Researcher: A loop arginine stands out in this site on a DUF5678 domain-containing protein from Comamonadaceae.

The target sequence is: MKTEIYHRWRVKNYLGKWITTRYDATEESIRRQHPEAEVVPGTRVERIVPDTPEELMAAMCASHGGGPSPDHK

The starting antibody Fv is: VH: EVQLVESGGGLVQPGGSLRLSCAASGYTFSSYGIHWVRQAPGKGLEWVGYNYLLSGTTNYNEKFKGRFTISSDKSKNTAYLQMNSLRAEDTAVYYCSRDGGYDGLDYWGQGTLVTVSS VL: DIQMTQSPSSLSASVGDRVTITCRASQAIYDDLAWYQQKPGKAPKLLIYSADSLQTGVPSRFSGSGSGTDFTLTISSLQPEDFATYYCQEQYKRRETFGQGTKVEIK

Predicted structure:
């Protein structure tokens, strides 16, 4: 598991107008399309996301309403 | 042509559960957000929550937190609203709508009616 | 918590009139505001986003203005098809609050 940091962003649209994104993005992700991006204050959210093949597999099973997991008791 | 079609509404008793579906077509489903908005009879619009598939982010109107869950199935191009512990005040038409990430809610379904009554 | 207050709650107007509807946010929201039109029995329709940007396919008689806390929707010459209820929606951060609506009726 790893922590990713997300914000809402002020970016320029194709007309050069500053707008606020209606989605959350990491700085790395937003900078690829919007190098001018500025963070919207107070929108920081941390997400713990899977980052290994095993964690990704487990997360996919859980999102489909529960592949069986052995009870650990 | 972009289309959103809600389904799964109906009559349910207080304390019951219902799952609404929003079937999307005519666009790349995973590139857009889906919002749920409701409207009680004779009343205004009330935002329920959204899910953005690319970022995996979901947010709820705090009024519904813990009772309502928004999810999606990319393989079916369908968003869901799971509603639990339903109350009479949850009676409304429920809309899904699309969000392109840079503008407002540009496409809406026609809505599905949920009635919570004994 | 952001509250959105529309004014007036209802109005009567004639075809050809200039109509102005206002929306006030309880705190500053940049220009993160949209306007929607809703006719009875229909889903809402997006008119304006980002305070002043006209959605594709919306007639140019509709315009939006404002920033911060005070926003205005203007219909420059009311047409028969414009009798509807209008909603503003703040889109600031992760809050998506609607105003209570303004009903525009035929005089």
């Amino acid at each position: 598991m790893k922590t990713e940091i997300y914000h809402r962003w002020r970016v320029k649209n194709y007309l050069g107008k500053w707008i606020t994104t209606r989605y959350d993005a990491t700085e790395e992700s937003i900078r690829r399309q919007h190098p001018e991006a500025e963070v919207v204050p107070g929108t920081r959210v941390e997400r713990i996301v899977p980052d290994t093949p095993e964690e990704l597999m487990a997360a996919m099973c859980a999102s489909h309403g529960g592949g069986p997991s052995p009870d650990h008791k | 042509e972009v289309q959103l079609v809600e389904s799964g509404g109906g009559l349910v008793q207080p304390g019951g559960s219902l799952r609404l579906s929003c079937a999307a077509s005519g666009y790349t489903f995973s590139s857009y957000g889906i919002h749920w908005v409701r409207q009680a009879p004779g009343k205004g619009l009330e935002w329920v929550g959204y899910n953005y598939l690319l970022s995996g982010t979901t947010n709820y109107n705090e009024k519904f937190k813990g009772r309502f869950t928004i999810s999606s199935d990319k393989s079916k191009n369908t968003a869901y609203l799971q509603m639990n512990s339903l109350r009479a005040e949850d009676t409304a038409v429920y809309y899904c709508s699309r969000d392109g990430g840079y503008d407002g809610l540009d496409y809406w379904g026609q809505g599905t009616l949920v009635t919570v009554s004994s | 918590d952001i509250q959105m207050t529309q004014s007036p709650s209802s109005l009567s107007a004639s075809v050809g009139d200039r109509v102005t509807i206002t929306c006030r946010a309880s705190q500053a929201i940049y220009d993160d505001l949209a306007w929607y039109q809703q006719k009875p029995g229909k889903a809402p329709k997006l008119l304006i986003y980002s305070a002043d940007s006209l959605q594709t396919g919306v007639p140019s008689r509709f315009s939006g203005s404002g920033s911060g806390t005070d926003f205005t929707l203007t219909i420059s010459s009311l047409q028969p098809e414009d009798f509807a209820t209008y909603y503003c929606q703040e889109q600031y951060k992760r809050r998506e609050t609607f105003g209570q609506g303004t009903k525009v009726e035929i005089k």

How do they meet?

Modeller: All structures and binding effects here are computed, not measured. H: and L: mark the antibody's heavy and light chains, each numbered sequentially; target residues have no prefix. That arginine, R22, forms salt bridges with H:D99 and L:E96 and a hydrogen bond with L:Q91. Nearby, H:Y102 lies against V11, I19 and Y23, while light-chain aspartates pair with R10 and K17.

Researcher: What does H:G101->D + L:D31->N + L:Q91->Y + L:R94->L do?

Modeller: It ranks far lower than the start, which remains the parent sequence. Originally, H:G101 and L:Q91 hydrogen-bond to R22, L:D31 pairs with R10, and L:R94 with D24. The variant cannot be placed reliably, and no single replacement can be blamed.

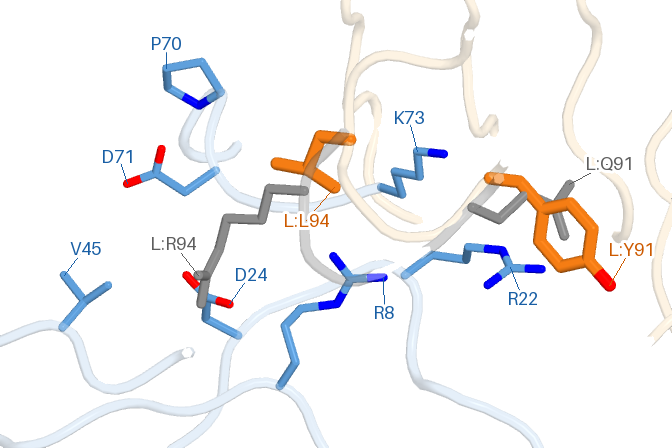
L:R94->L and L:Q91->Y near R8, R22 and D24, with old side chains gray, new ones orange and target residues blue. Throughout, dashed lines are the polar contacts of just the one model drawn; the text goes by what most predictions agree on, which may be fewer bonds.

Researcher: And H:D103->V + L:Y30->D + L:K93->G + L:R94->L?

Modeller: This is predicted to bind far worse, with no dependable pose. In the parent sequence, L:K93 and L:R94 of CDR-L3 hold the backbone of P41 and T43. Losing that hold may contribute, though contacts with R22 and R10 are also at stake.

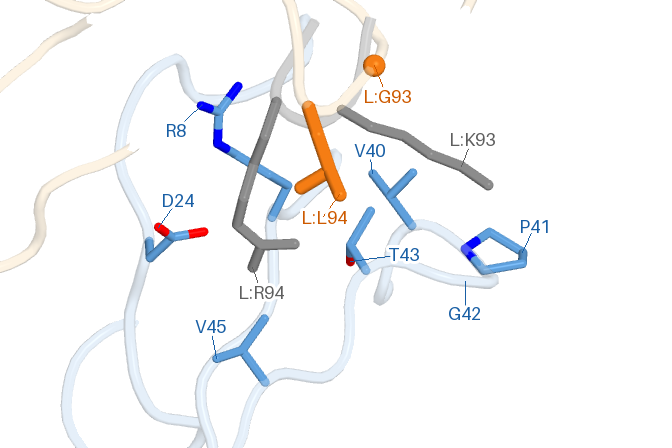
L:R94->L and L:K93->G, overlaid on the parent pose near D24, P41 and T43.

Researcher: What about H:Y102->M + L:D31->T + L:D32->S + L:E96->L?

Modeller: It ranks far lower. The pose is uncertain, but the set removes an aromatic ring from Y23 and acids from R10 and R22, plausibly sacrificing both packing and charge pairing.

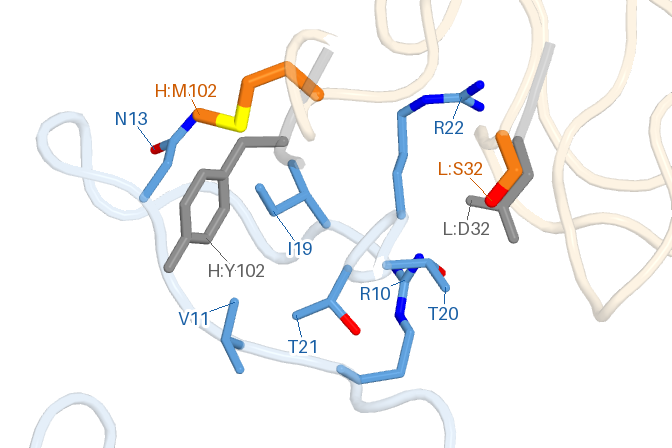
H:Y102->M and L:D32->S, overlaid on the parent pose near R10, V11, I19 and T20.

Researcher: How does L:Y92->M fare alone?

Modeller: Predicted binding is worse. This CDR-L3 tyrosine only grazes V40, and the variant has no reliable pose, so the contacts do not explain the drop.

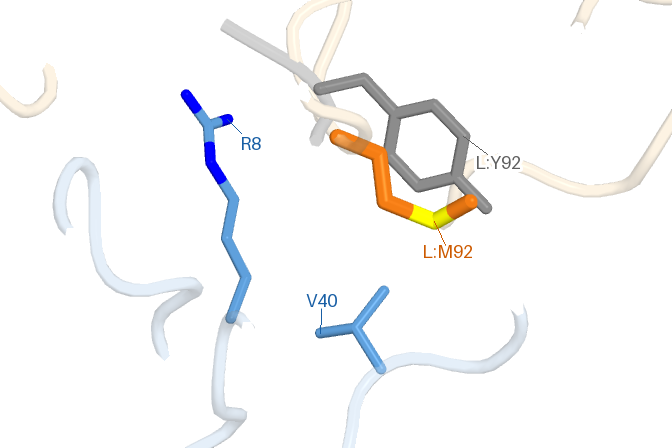
L:Y92->M near R8 and V40.

Researcher: And L:E96->Y?

Modeller: That ranks lower. The CDR-L3 glutamate pairs with R22, and a neutral ring cannot supply that salt bridge. This is a likely cause, although the new geometry is unresolved.

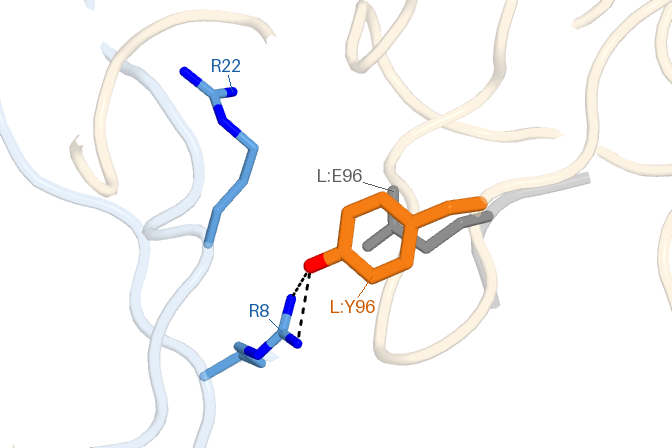
L:E96->Y beside R8 and R22.

Researcher: What happens with L:K93->Y?

Modeller: It is predicted to bind worse. Lysine rests against T43 and hydrogen-bonds to the P41 backbone. A rigid ring may fit poorly there, but no trustworthy pose confirms it.

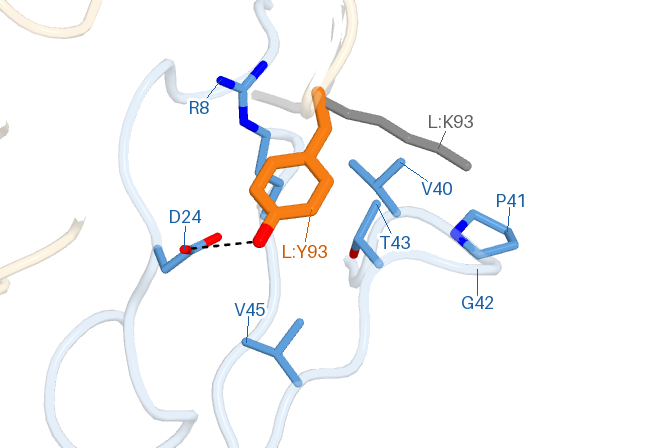
L:K93->Y beside P41, G42 and T43.

Researcher: What does L:Q91->E give?

Modeller: A far lower rank, without a settled pose. The CDR-L3 glutamine lies against R22 and hydrogen-bonds to it. With H:D99 and L:E96 already around that arginine, another acid may crowd in too much negative charge.

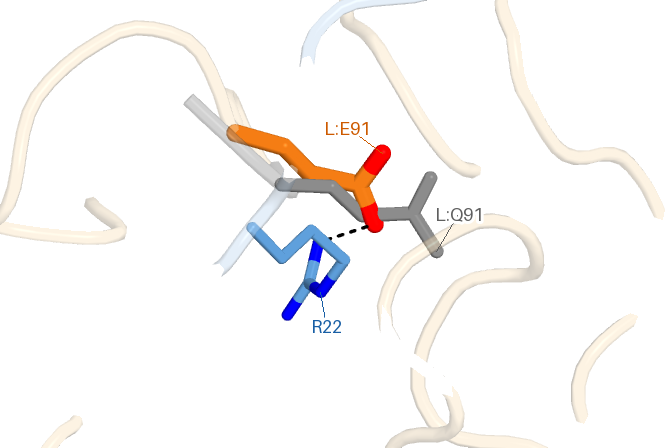
L:Q91->E beside R22.

Researcher: And L:D31->E + L:D32->T + L:K93->N + L:E96->T?

Modeller: This round ranks lower, so the start is still the parent sequence. The threonines remove acids facing R10 and R22, and asparagine may not reach P41. With the pose uncertain, these remain possibilities.

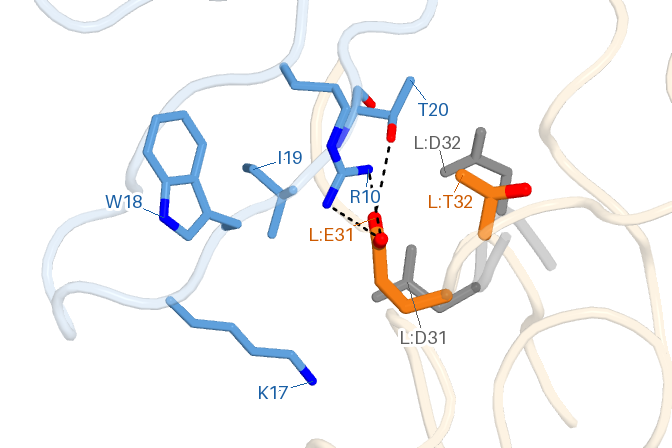
L:D31->E and L:D32->T near R10, K17 and T20.

Researcher: What about L:D31->Q by itself?

Modeller: It ranks about the same and is not kept. This CDR-L1 position gives up its R10 salt bridge and merely brushes K17. The pose shifts, with L:Q91 trading its R22 hydrogen bond for a backbone bond to R8. The bridge seems dispensable, perhaps because the rearrangement compensates.

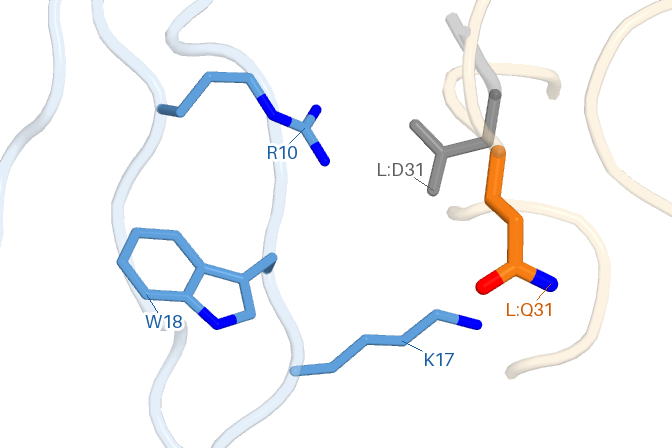
L:D31->Q near R10, K17 and W18.

Researcher: How does L:S53->L fare?

Modeller: It is predicted to bind better and becomes the parent sequence. In CDR-L2, serine's hydrogen bond to K17 gives way to leucine packing. Lysine's long hydrocarbon stem plausibly suits a nonpolar neighbour while L:D52 pairs with its charge. Elsewhere, H:L54 gains contact with G67 and P68, and H:Y102 bonds to Q33.

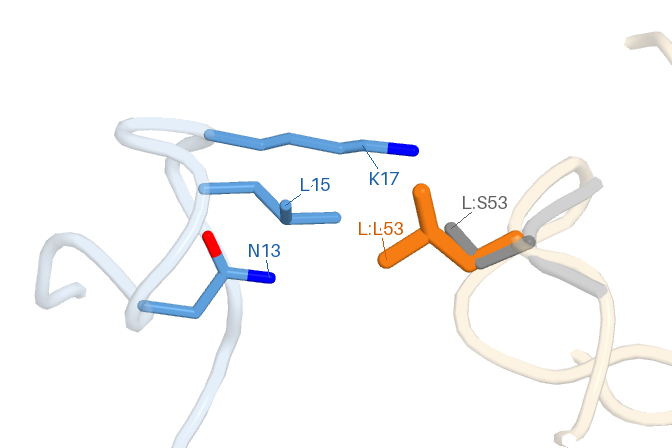
L:S53->L near N13, L15 and K17.

Researcher: And H:Y52->D?

Modeller: It ranks higher and is carried forward. The CDR-H2 tyrosine bonds to the R22 backbone and lies against R22, Y23 and P68. Aspartate still touches Y23 but bonds to the D24 backbone, despite the nearby like charge. H:S31 and H:Y32 also gain contacts along G67 to S69, so the benefit may be partly indirect.

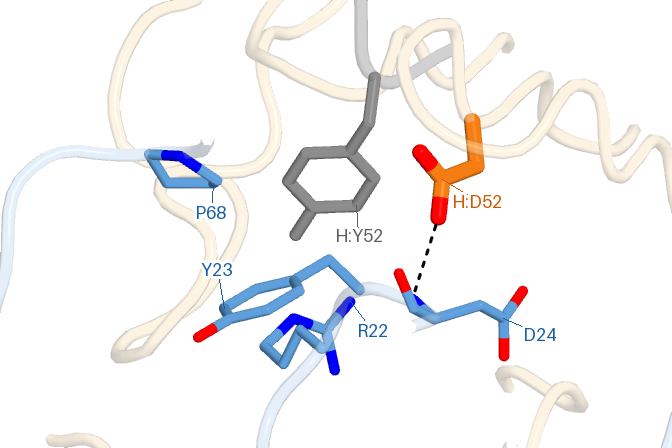
H:Y52->D near R22, Y23, D24 and P68.

Researcher: What comes of H:D99->A + H:G101->H + H:D103->T + L:Y30->I?

Modeller: The set is predicted to bind better, and all of it joins the parent sequence. In CDR-H3, histidine keeps glycine's backbone bond to R22 and adds packing against Y23, while alanine gives up an R22 salt bridge. H:T103 and L:I30, like the residues they replace, hardly reach the target. As the pose shifts, H:D52 pairs with R8, H:Y102 meets T21, and the H:S31 and H:Y32 contacts disappear. No replacement can be credited alone.

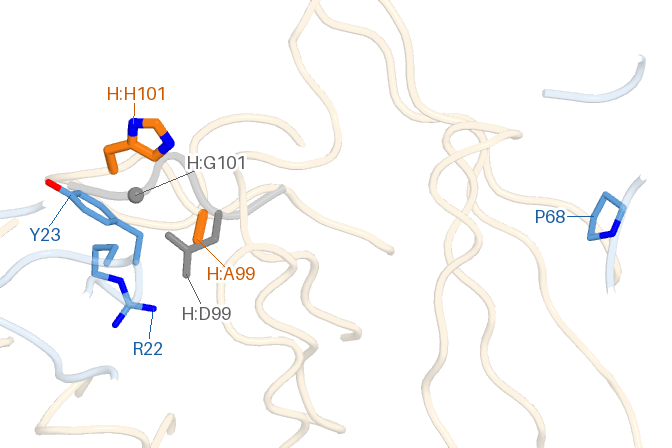
H:G101->H and H:D99->A near R22, Y23 and P68.

Researcher: And H:L105->Y?

Modeller: The rank is essentially unchanged, so the parent sequence stays. Neither side chain at this CDR-H3 position touches the target consistently. Elsewhere, L:R94 gains packing against T43 and L:K93 loses its P41 bond.

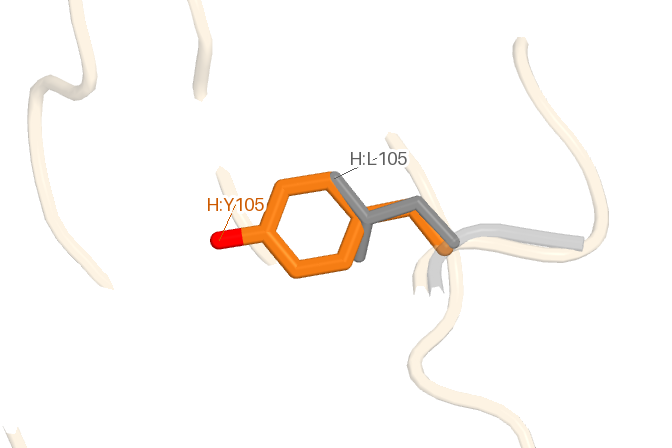
H:L105->Y, with no target residue close enough to draw.

Researcher: What about H:L54->S + H:S55->T + H:Y102->A + L:E96->R?

Modeller: Predicted binding is far worse, with no reliable placement. Alanine removes the ring nestled among V11, I19, T21, Y23 and H34, and arginine puts a positive charge where R22 had an acidic partner. Either could hurt, as could disturbing the CDR-H2 contacts with Y6, Y23 and D24.

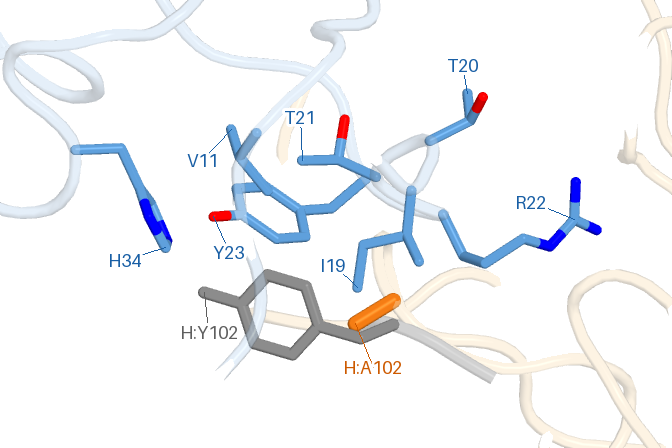
H:Y102->A, overlaid on the parent pose among V11, I19, Y23 and H34.

Researcher: How does H:D52->R + H:G100->D + L:S50->Y + L:L53->T do?

Modeller: It ranks far lower. Arginine could repel R8, which the aspartate attracts, and both light-chain replacements alter contacts with K17. H:G100 only skims R22. The pose is unresolved and the causes cannot be separated.

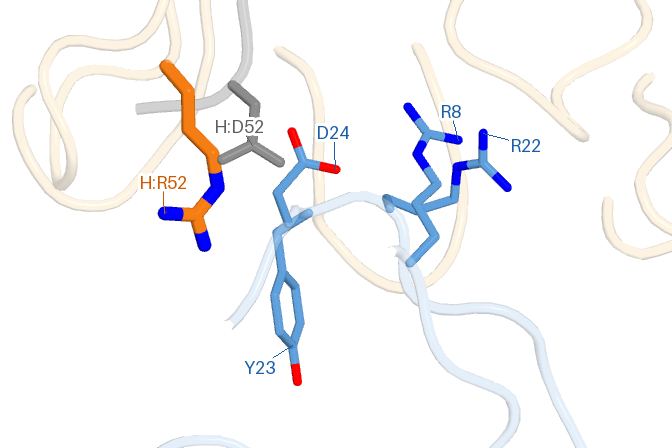
H:D52->R near R8, R22, Y23 and D24.

Researcher: And L:E96->W?

Modeller: This is predicted to bind far worse, and its placement is uncertain. Like tyrosine, tryptophan forfeits the R22 salt bridge, and its bulk may add strain. Every variant lacking this glutamate ranks lower, suggesting that its charge matters.

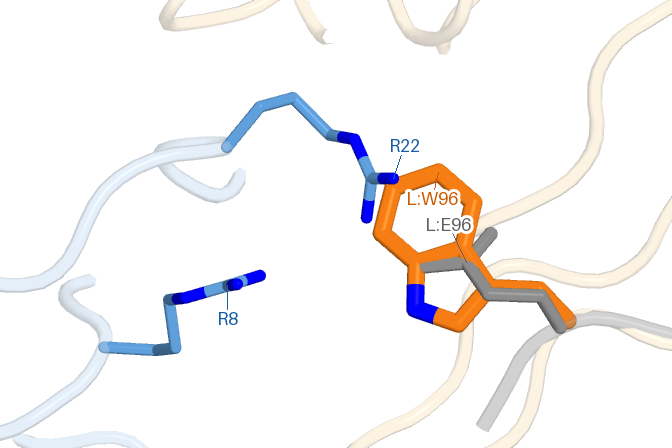
L:E96->W, overlaid on the parent pose beside R8 and R22.

Researcher: What does L:K93->Q do?

Modeller: It ranks about level and is not adopted. Glutamine keeps the P41 backbone bond and T43 packing, suggesting that a long, flexible donor suffices without charge. Elsewhere, L:I30 settles against R10 and H:D52 loses its R8 bridge.

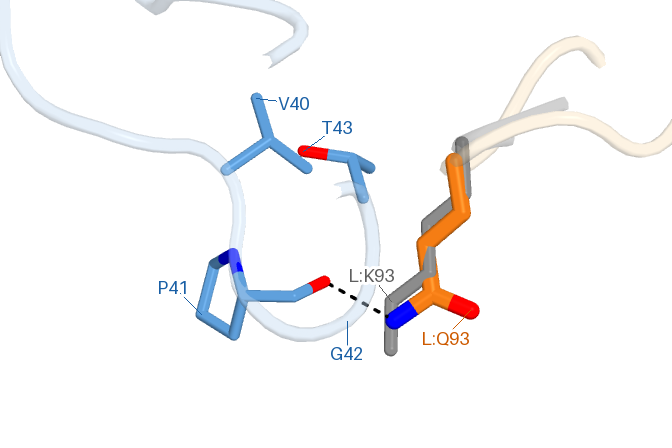
L:K93->Q beside V40, P41, G42 and T43.

Researcher: Which design is best overall?

Modeller: The one carrying H:Y52->D + H:D99->A + H:G101->H + H:D103->T + L:Y30->I + L:S53->L. It ranks far higher than the start, with a confidently predicted interface.

Its sequence is: VH: EVQLVESGGGLVQPGGSLRLSCAASGYTFSSYGIHWVRQAPGKGLEWVGYNDLLSGTTNYNEKFKGRFTISSDKSKNTAYLQMNSLRAEDTAVYYCSRAGHYTGLDYWGQGTLVTVSS VL: DIQMTQSPSSLSASVGDRVTITCRASQAIIDDLAWYQQKPGKAPKLLIYSADLLQTGVPSRFSGSGSGTDFTLTISSLQPEDFATYYCQEQYKRRETFGQGTKVEIK

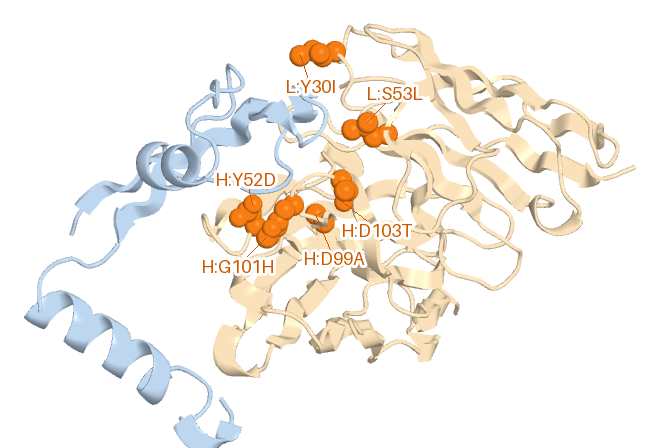
The whole final complex, with the target pale blue, the binder pale orange and side chains that differ from the start as orange spheres.

Researcher: So what does this target want from a binder?

Modeller: The predictions favor precisely placed acids facing its basic residues. R22 is best served by glutamate at L:96 beside neutral glutamine at L:91. L:D32 pairs with R10 and L:D52 with K17, though neither is tested alone. Single replacements support a nonpolar leucine at L:53 against K17 and a small hydrogen-bonding aspartate at H:52 by the D24 backbone.

Around Y23, the favored design has rings at H:101 and H:102, and it keeps L:R94 opposite D24, although that evidence comes from combined replacements. L:93 suits a flexible donor such as lysine or glutamine, and L:31 tolerates glutamine.

The predictions disfavor aromatics at L:96, tyrosine at L:93, methionine at L:92 and glutamate at L:91. Even on a site this rich in arginine, where an acid sits appears to matter more than how much negative charge the binder carries.